Antibody variants against a BolA/IbaG family protein

The target is a BolA/IbaG family iron-sulfur metabolism protein from Sphingomonadales: MTVAQEMETLLKGAFAPSKLEIINDSAKHSGHSGDDGSGESHFTIVIESEHFSGVSRLNRQRKINGALGDIPGQRVHALAIKASAPDE

The starting antibody Fv, with VH and VL each numbered sequentially, is: VH: QVQLVQSGAEVKKPGASVKVSCKASGYTFTYYPINWVRQAPRQGLEWMGMIFPASGGARYAQKFKDRVTMTRDTSTSTVYMELSSLRSEDTAVYYCARLGSEFLDDFKEYWGQGTLVTVSS VL: DIVMTQTPLSLSVTPGQPASISCRSSESLVSKYGVPWLYWYLHKPGQPPQLLIYLVSNRASGVPDRFSGSGSGTDFTLKISRVEAEDVGVYYCMQSLYLPYTFGGGTKVEIK

Structure prediction before any mutation:
Amino acid sequence: MTVAQEMETLLKGAFAPSKLEIINDSAKHSGHSGDDGSGESHFTIVIESEHFSGVSRLNRQRKINGALGDIPGQRVHALAIKASAPDE
Amino acid sequence: QVQLVQSGAEVKKPGASVKVSCKASGYTFTYYPINWVRQAPRQGLEWMGMIFPASGGARYAQKFKDRVTMTRDTSTSTVYMELSSLRSEDTAVYYCARLGSEFLDDFKEYWGQGTLVTVSS
Amino acid sequence: DIVMTQTPLSLSVTPGQPASISCRSSESLVSKYGVPWLYWYLHKPGQPPQLLIYLVSNRASGVPDRFSGSGSGTDFTLKISRVEAEDVGVYYCMQSLYLPYTFGGGTKVEIK
């Protein structure tokens, strides 16, 4: 499975999101700091879930990082997270 | 170990309501959605909706959205499914479930034991 | 809603013989990331549904290797290489790509 496929599986399981975008930004960072040549080093996640209603931005990031296990920081060099609730 | 334990069987008349409980234990209750699935005699499995215990928000299948309400009580780690305006075709076994979400545990699922609801006049 | 169509509606199988169940979805079950959101369940009366296969072809923990899943896009198959008495029940495919989650109509497997 690709890193994006693994992330989709984990995020759908934990949050059943109403919106999910997993954007591979690795090509924008080719030859720059953090580029490991894998093509899977930089991602942006845009996610909307009822799970985030009434949850602070910091705690949303913590929940998402928890659901992704060792992917952030170990398998993916940089992960940008845009998390929202449906009522925002 | 993860468990989902449901309330007991119910017999109801048409037009009444039923509220089925599902008590979760063995994991962090607010980390996973709980799904409700039913099986009527002569019909297959049918997804009714899910509840997100952290927020109390819910998503319902269109067929049920006008008659179903899902709630939770975080202090008791319990979810509830209430179905109103009961009809004979609502006779079914109702299940709560934490569906599989993790590749490392082979998408391990946890299902309640089921609650038979019988609707008869 | 994604419609899941199973065939056959029932199977009567001699013990030790193979069985094959088809499931067709009204839309592709492959996400834009390439994940195929198709599952197989066995439901025995008096018990909760049991997950057999997740994501088309992965056996759930504790499921014997006589069960296998295959398929692509909209056409999926569950095979039981040698049916045993404990395999009796109703089999369902299910998709979780889009809400509402939807099941096939079921295939009843019996021993003759």

Every structure and outcome here is a computational prediction, and none has been confirmed by experiment.

1. Say we put VL W37Y into CDR-L1. Is the prediction a gain, a loss or no real change in binding? A large gain. The tryptophan lies against target E8, T9 and K12, all on one helix. Tyrosine keeps that packing and adds hydrogen bonds to E8 and to the side chain and backbone of T9. Its hydroxyl plausibly suits this polar surface, though contacts also shift elsewhere and the benefit may depend on the surrounding residues. This variant becomes the template.

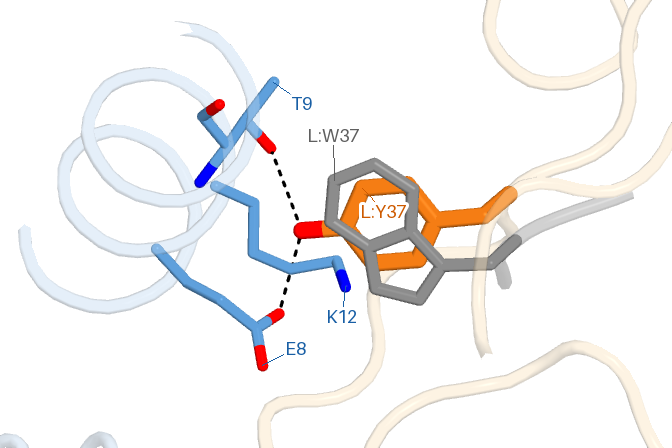
VL W37Y beside target E8, T9 and K12, with the old side chain in gray, the new one in orange and target residues in blue. Each close-up shows one of several predicted models, with close polar atoms joined by dashes; some don't hold up in repeat predictions, and the text doesn't count them.

2. Is the VL S96D variant expected to bind the target worse? Yes, much worse. This CDR-L3 position hydrogen-bonds to target K12 through its backbone, and aspartate keeps the bond without forming a salt bridge to the lysine. Farther away, VH S55 loses target E50 and S53, and VH F103 loses target M1. The added charge may disturb how the antibody sits, but the local contact does not explain the loss.

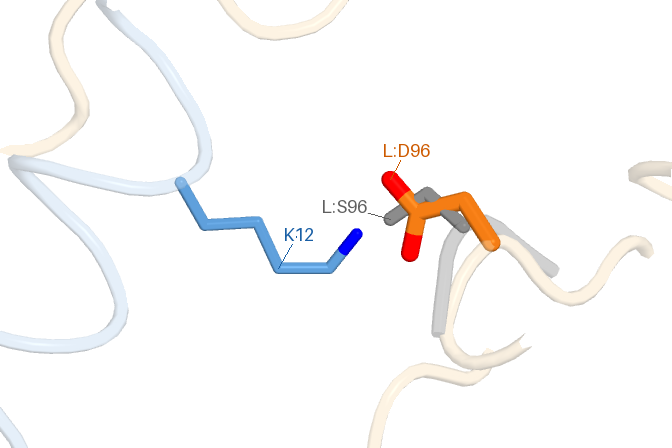
VL S96D beside target K12.

3. Is VH Y32R a predicted upgrade over the template? No, it is a downgrade. The CDR-H1 tyrosine only grazes target H51, and arginine only grazes target G13. Meanwhile VH S101 leaves G13, and VL Y37 loses its bond to the backbone of target T9. In this setting, arginine seems to offer nothing to offset those losses.

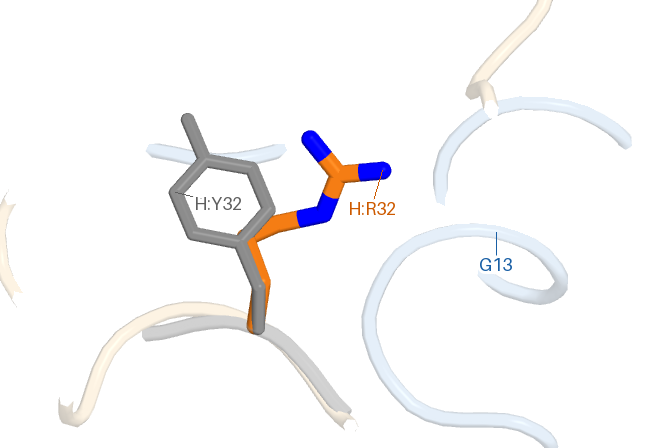
VH Y32R beside target G13.

4. Which better describes the modelled VH F52Y variant, a stronger binder than the template or a weaker one? A far weaker one. The CDR-H2 phenylalanine rests against target F15, A16, E50 and H51. Tyrosine keeps these neighbours and even bonds to the backbones of F15 and A16, yet VH F107 loses its packing with target T9 and VL Y37 its bond to that residue's backbone. Making room for the hydroxyl may push the rest of the interface out of position.

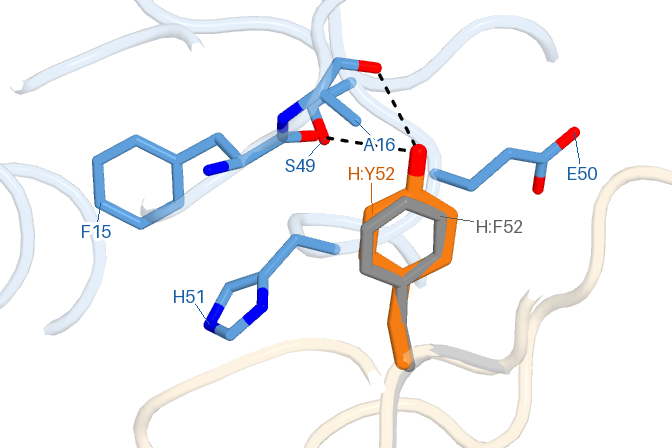
VH F52Y among target F15, A16, S49, E50 and H51.

5. Suppose we combine VH Y31L with VL S96Q. Does predicted binding rise, fall or hold? It falls. The CDR-H1 tyrosine brushes target A14, H51 and K63, while leucine reaches only A14 and H51. The glutamine retains the backbone bond to target K12. Elsewhere, VH S101 and VH F103 part from target G13 and T9, respectively. The loss cannot be assigned to either edit alone.

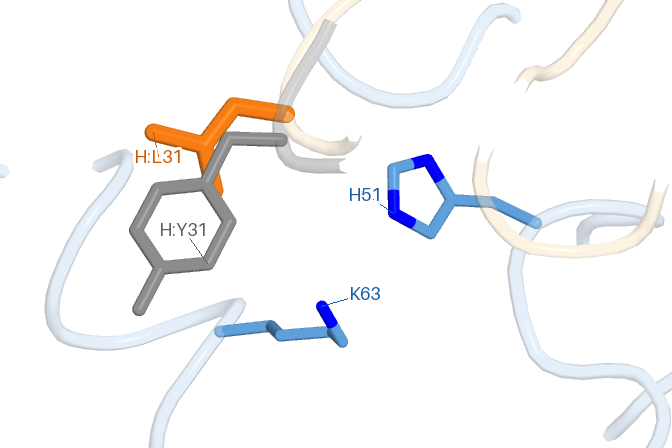
VH Y31L beside target H51 and K63.

6. Should we expect VH Y31L paired with VH S101A to bind worse than the template? Yes, worse. Leucine remains as loosely engaged as the tyrosine. In CDR-H3, the serine sits against target G13, whereas alanine finds no steady partner, and nearby VH F103 and VH F107 also lose helix contacts. A loosened CDR-H3 is a possible cause, but the leucine is common to this variant and the previous one and may contribute.

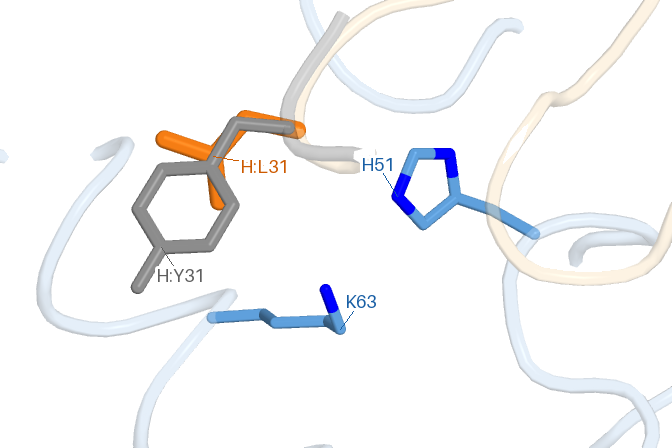
VH Y31L, in the variant that also carries VH S101A, beside target H51 and K63.

7. Does VL V35K upgrade predicted binding? No, it is a severe downgrade. The CDR-L1 valine nestles against target M1 and Q5. A long, charged lysine may fit poorly where a compact hydrophobic side chain sits, but the variant cannot be placed reliably on the target, so its contacts are unknown.

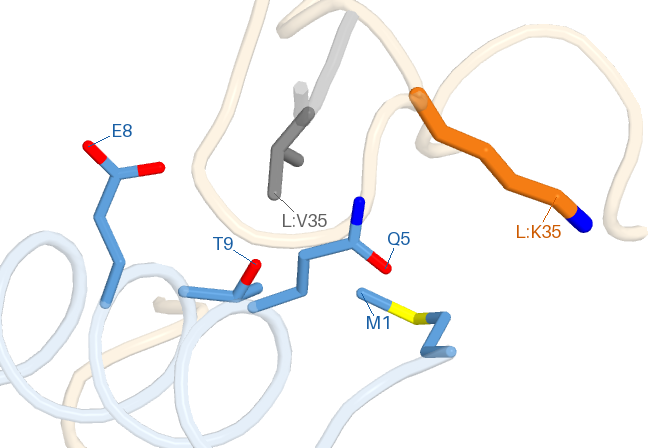
VL V35K laid onto the template's pose, with target M1, Q5, E8 and T9.

8. Is VH F107Y predicted to make a stronger binder or a weaker one? A weaker one. The CDR-H3 phenylalanine presses against target T9, which tyrosine hardly reaches. VL Y37 also loses its hydrogen bonds to T9, suggesting that the extra hydroxyl upsets the arrangement where both chains meet this threonine.

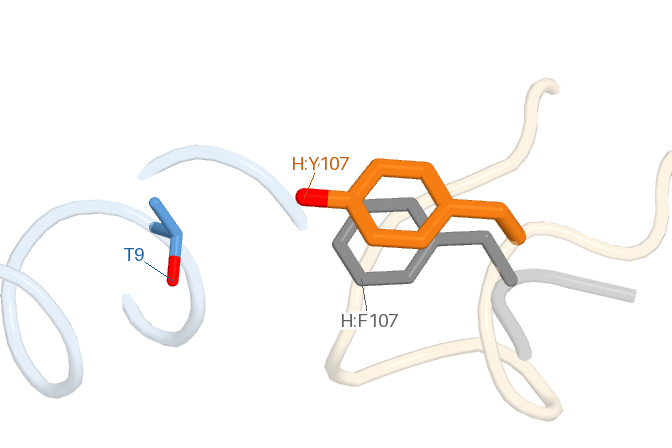
VH F107Y beside target T9.

9. Say we introduce VH Y32N. Gain, loss or no real change in computed binding? Loss. In place of tyrosine's light touch on target H51, asparagine skims target G13, A14 and H51 without engaging any firmly. VH S101, VH F107 and VL V35 lose their respective contacts with target G13, T9 and M1. The ring may help support neighbouring loops in this template, despite making little contact itself.

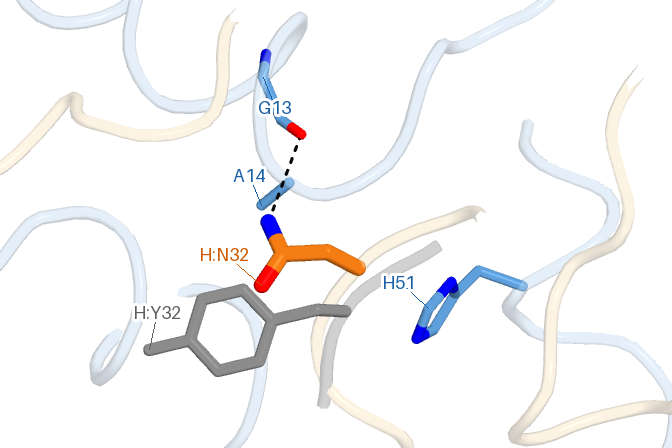
VH Y32N beside target G13, A14 and H51.

10. Is the VH G57K variant predicted to bind worse? No, better. Glycine leaves this CDR-H2 position scarcely in reach of target E50, while lysine lies along both E50 and target S53. The added surface probably helps, and a positive charge may suit the acidic neighbourhood, although no salt bridge appears. VL K32 also gains a bond to the backbone of target L20. The edit joins VL W37Y in the template.

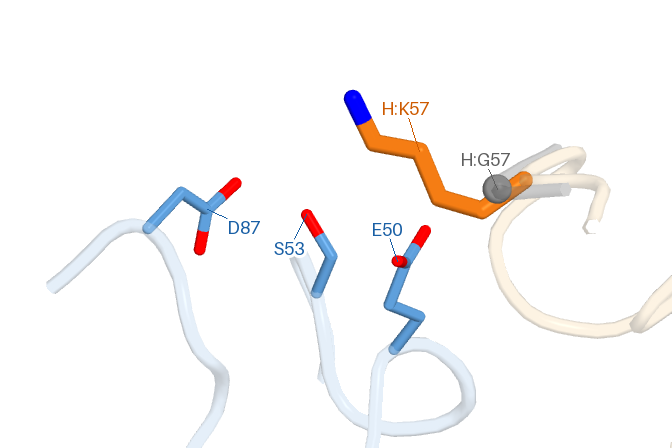
VH G57K beside target E50, S53 and D87.

11. Is VH Y31N together with VH F103S an upgrade in modelled binding? Yes, it is an upgrade. Asparagine replaces tyrosine's packing against target K63 with a hydrogen bond. Serine gives up the phenylalanine's contacts with target M1, E6 and T9 and just brushes target L10. However, VH L104 now meets target E6, VH Y32 meets target G13, and VH R59 meets target E50. The new bond, the resettled loops or both could be responsible, and both edits enter the template.

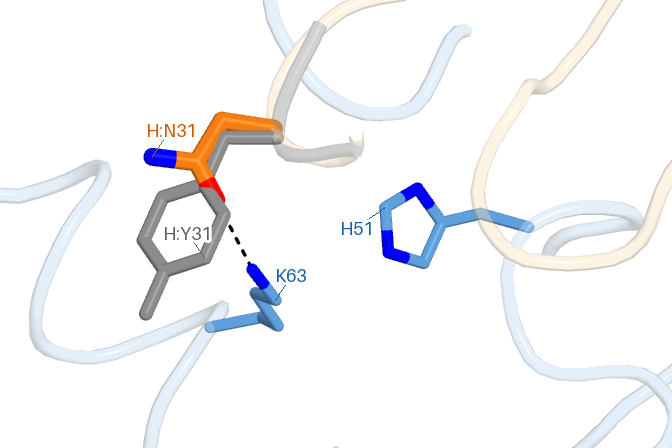
VH Y31N beside target H51 and K63.

12. On this template, does VH Y32R give a stronger or a weaker predicted binder? Neither, it is about equivalent. Tyrosine now rests on target G13 and A14. Arginine keeps A14 and bonds to the backbone of G13, a bond it lacks in variant 3, which may be why it is tolerated here. The template keeps tyrosine.

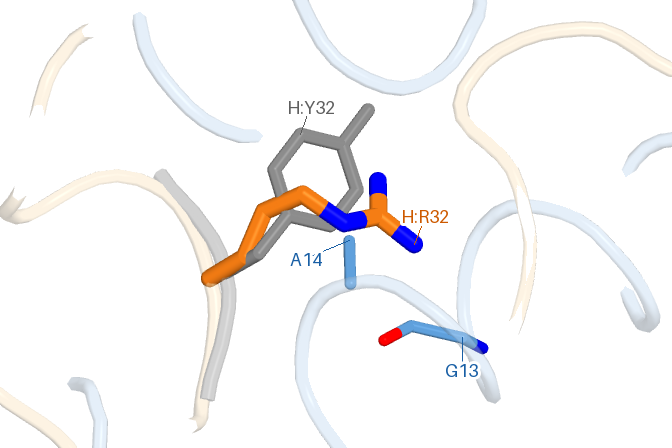
VH Y32R beside target G13 and A14.

13. Suppose we make VH S103N and VL Y101W together. Is the prediction a gain, a loss or no real change? No real change. Asparagine, like serine, merely grazes target L10. In CDR-L3, tyrosine has a faint contact with target A16, and tryptophan has no lasting one. Both positions appear peripheral here, though opposing effects could cancel. Neither edit is kept.

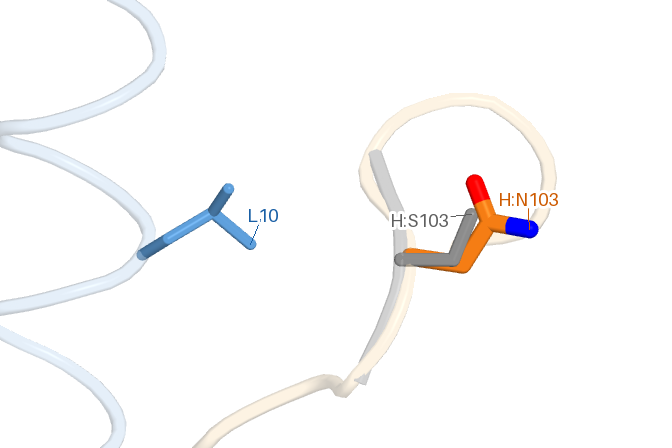
VH S103N beside target L10.

14. Is the reversion VL Y37W expected to bind worse? No, about equally. Tryptophan still covers target E8, T9 and K12 but lacks tyrosine's hydrogen bonds. Given the large effect in variant 1, the VH edits adopted since may have made those bonds less important, though the contacts do not settle this. Tyrosine stays in the template.

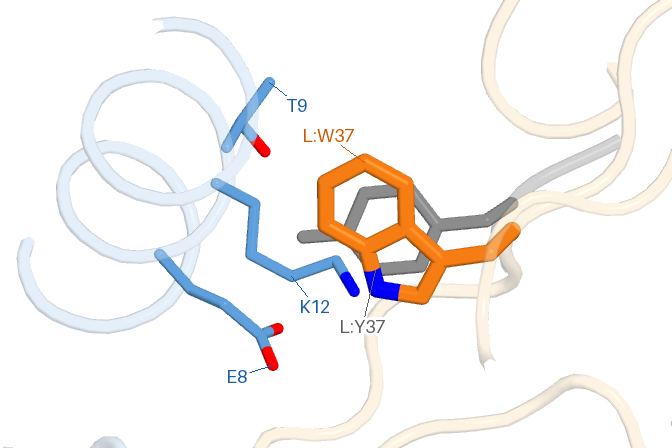
VL Y37W beside target E8, T9 and K12.

15. Is VL L97K a predicted upgrade over the template? No, it is a sideways move. The CDR-L3 leucine bonds through its backbone to target K12, whereas lysine makes only glancing contact with that like-charged residue. VL Y37 also loosens its hold on target T9. The contacts do not explain why this costs so little, and the template is unchanged.

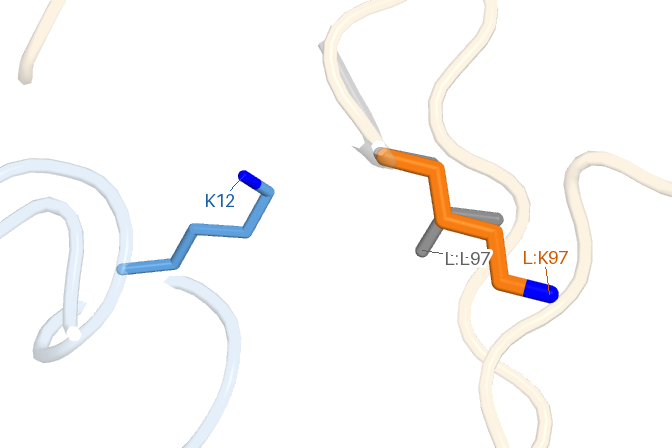
VL L97K beside target K12.

The best design overall is variant 11, predicted to bind far better than the start. It carries VL W37Y with VH Y31N, G57K and F103S: VH: QVQLVQSGAEVKKPGASVKVSCKASGYTFTNYPINWVRQAPRQGLEWMGMIFPASGKARYAQKFKDRVTMTRDTSTSTVYMELSSLRSEDTAVYYCARLGSESLDDFKEYWGQGTLVTVSS VL: DIVMTQTPLSLSVTPGQPASISCRSSESLVSKYGVPYLYWYLHKPGQPPQLLIYLVSNRASGVPDRFSGSGSGTDFTLKISRVEAEDVGVYYCMQSLYLPYTFGGGTKVEIK

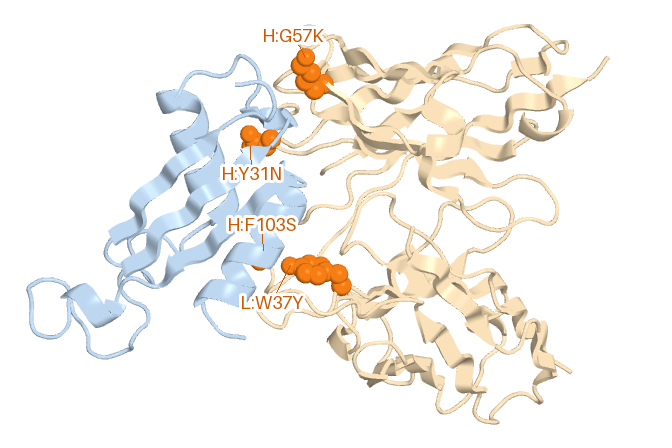
The whole final complex, with the target in pale blue, the binder in pale orange and side chains that differ from the start as orange spheres.

The predictions favor a binder that holds both the target helix running through Q5 to A14 and the patch formed by target E50, H51, S53 and K63. Along the helix, they favor compact valine at VL 35 and an aromatic ring at VL 37, where tyrosine is far better at first and tryptophan matches it later. VL S31 bonds to target E8, the backbones of VL S96 and VL L97 hold target K12, and VH L104 supplies hydrophobic packing. On the neighbouring strand, VL K32 pairs with target E21 and VL Y33 engages target I22, although no variant tests these two positions.

At the other patch, the predictions favor phenylalanine at VH 52 and lysine's reach at VH 57. They also favor asparagine at VH 31, bonding to target K63, in combination with a small polar residue at VH 103.

They disfavor added hydroxyls at VH F52 and VH F107, lysine at VL 35 and aspartate at VL 96, and neither replacement tried for VH Y32 improves on it. An extra hydrogen bond does not guarantee better predicted binding, and an edit's value can change with the template.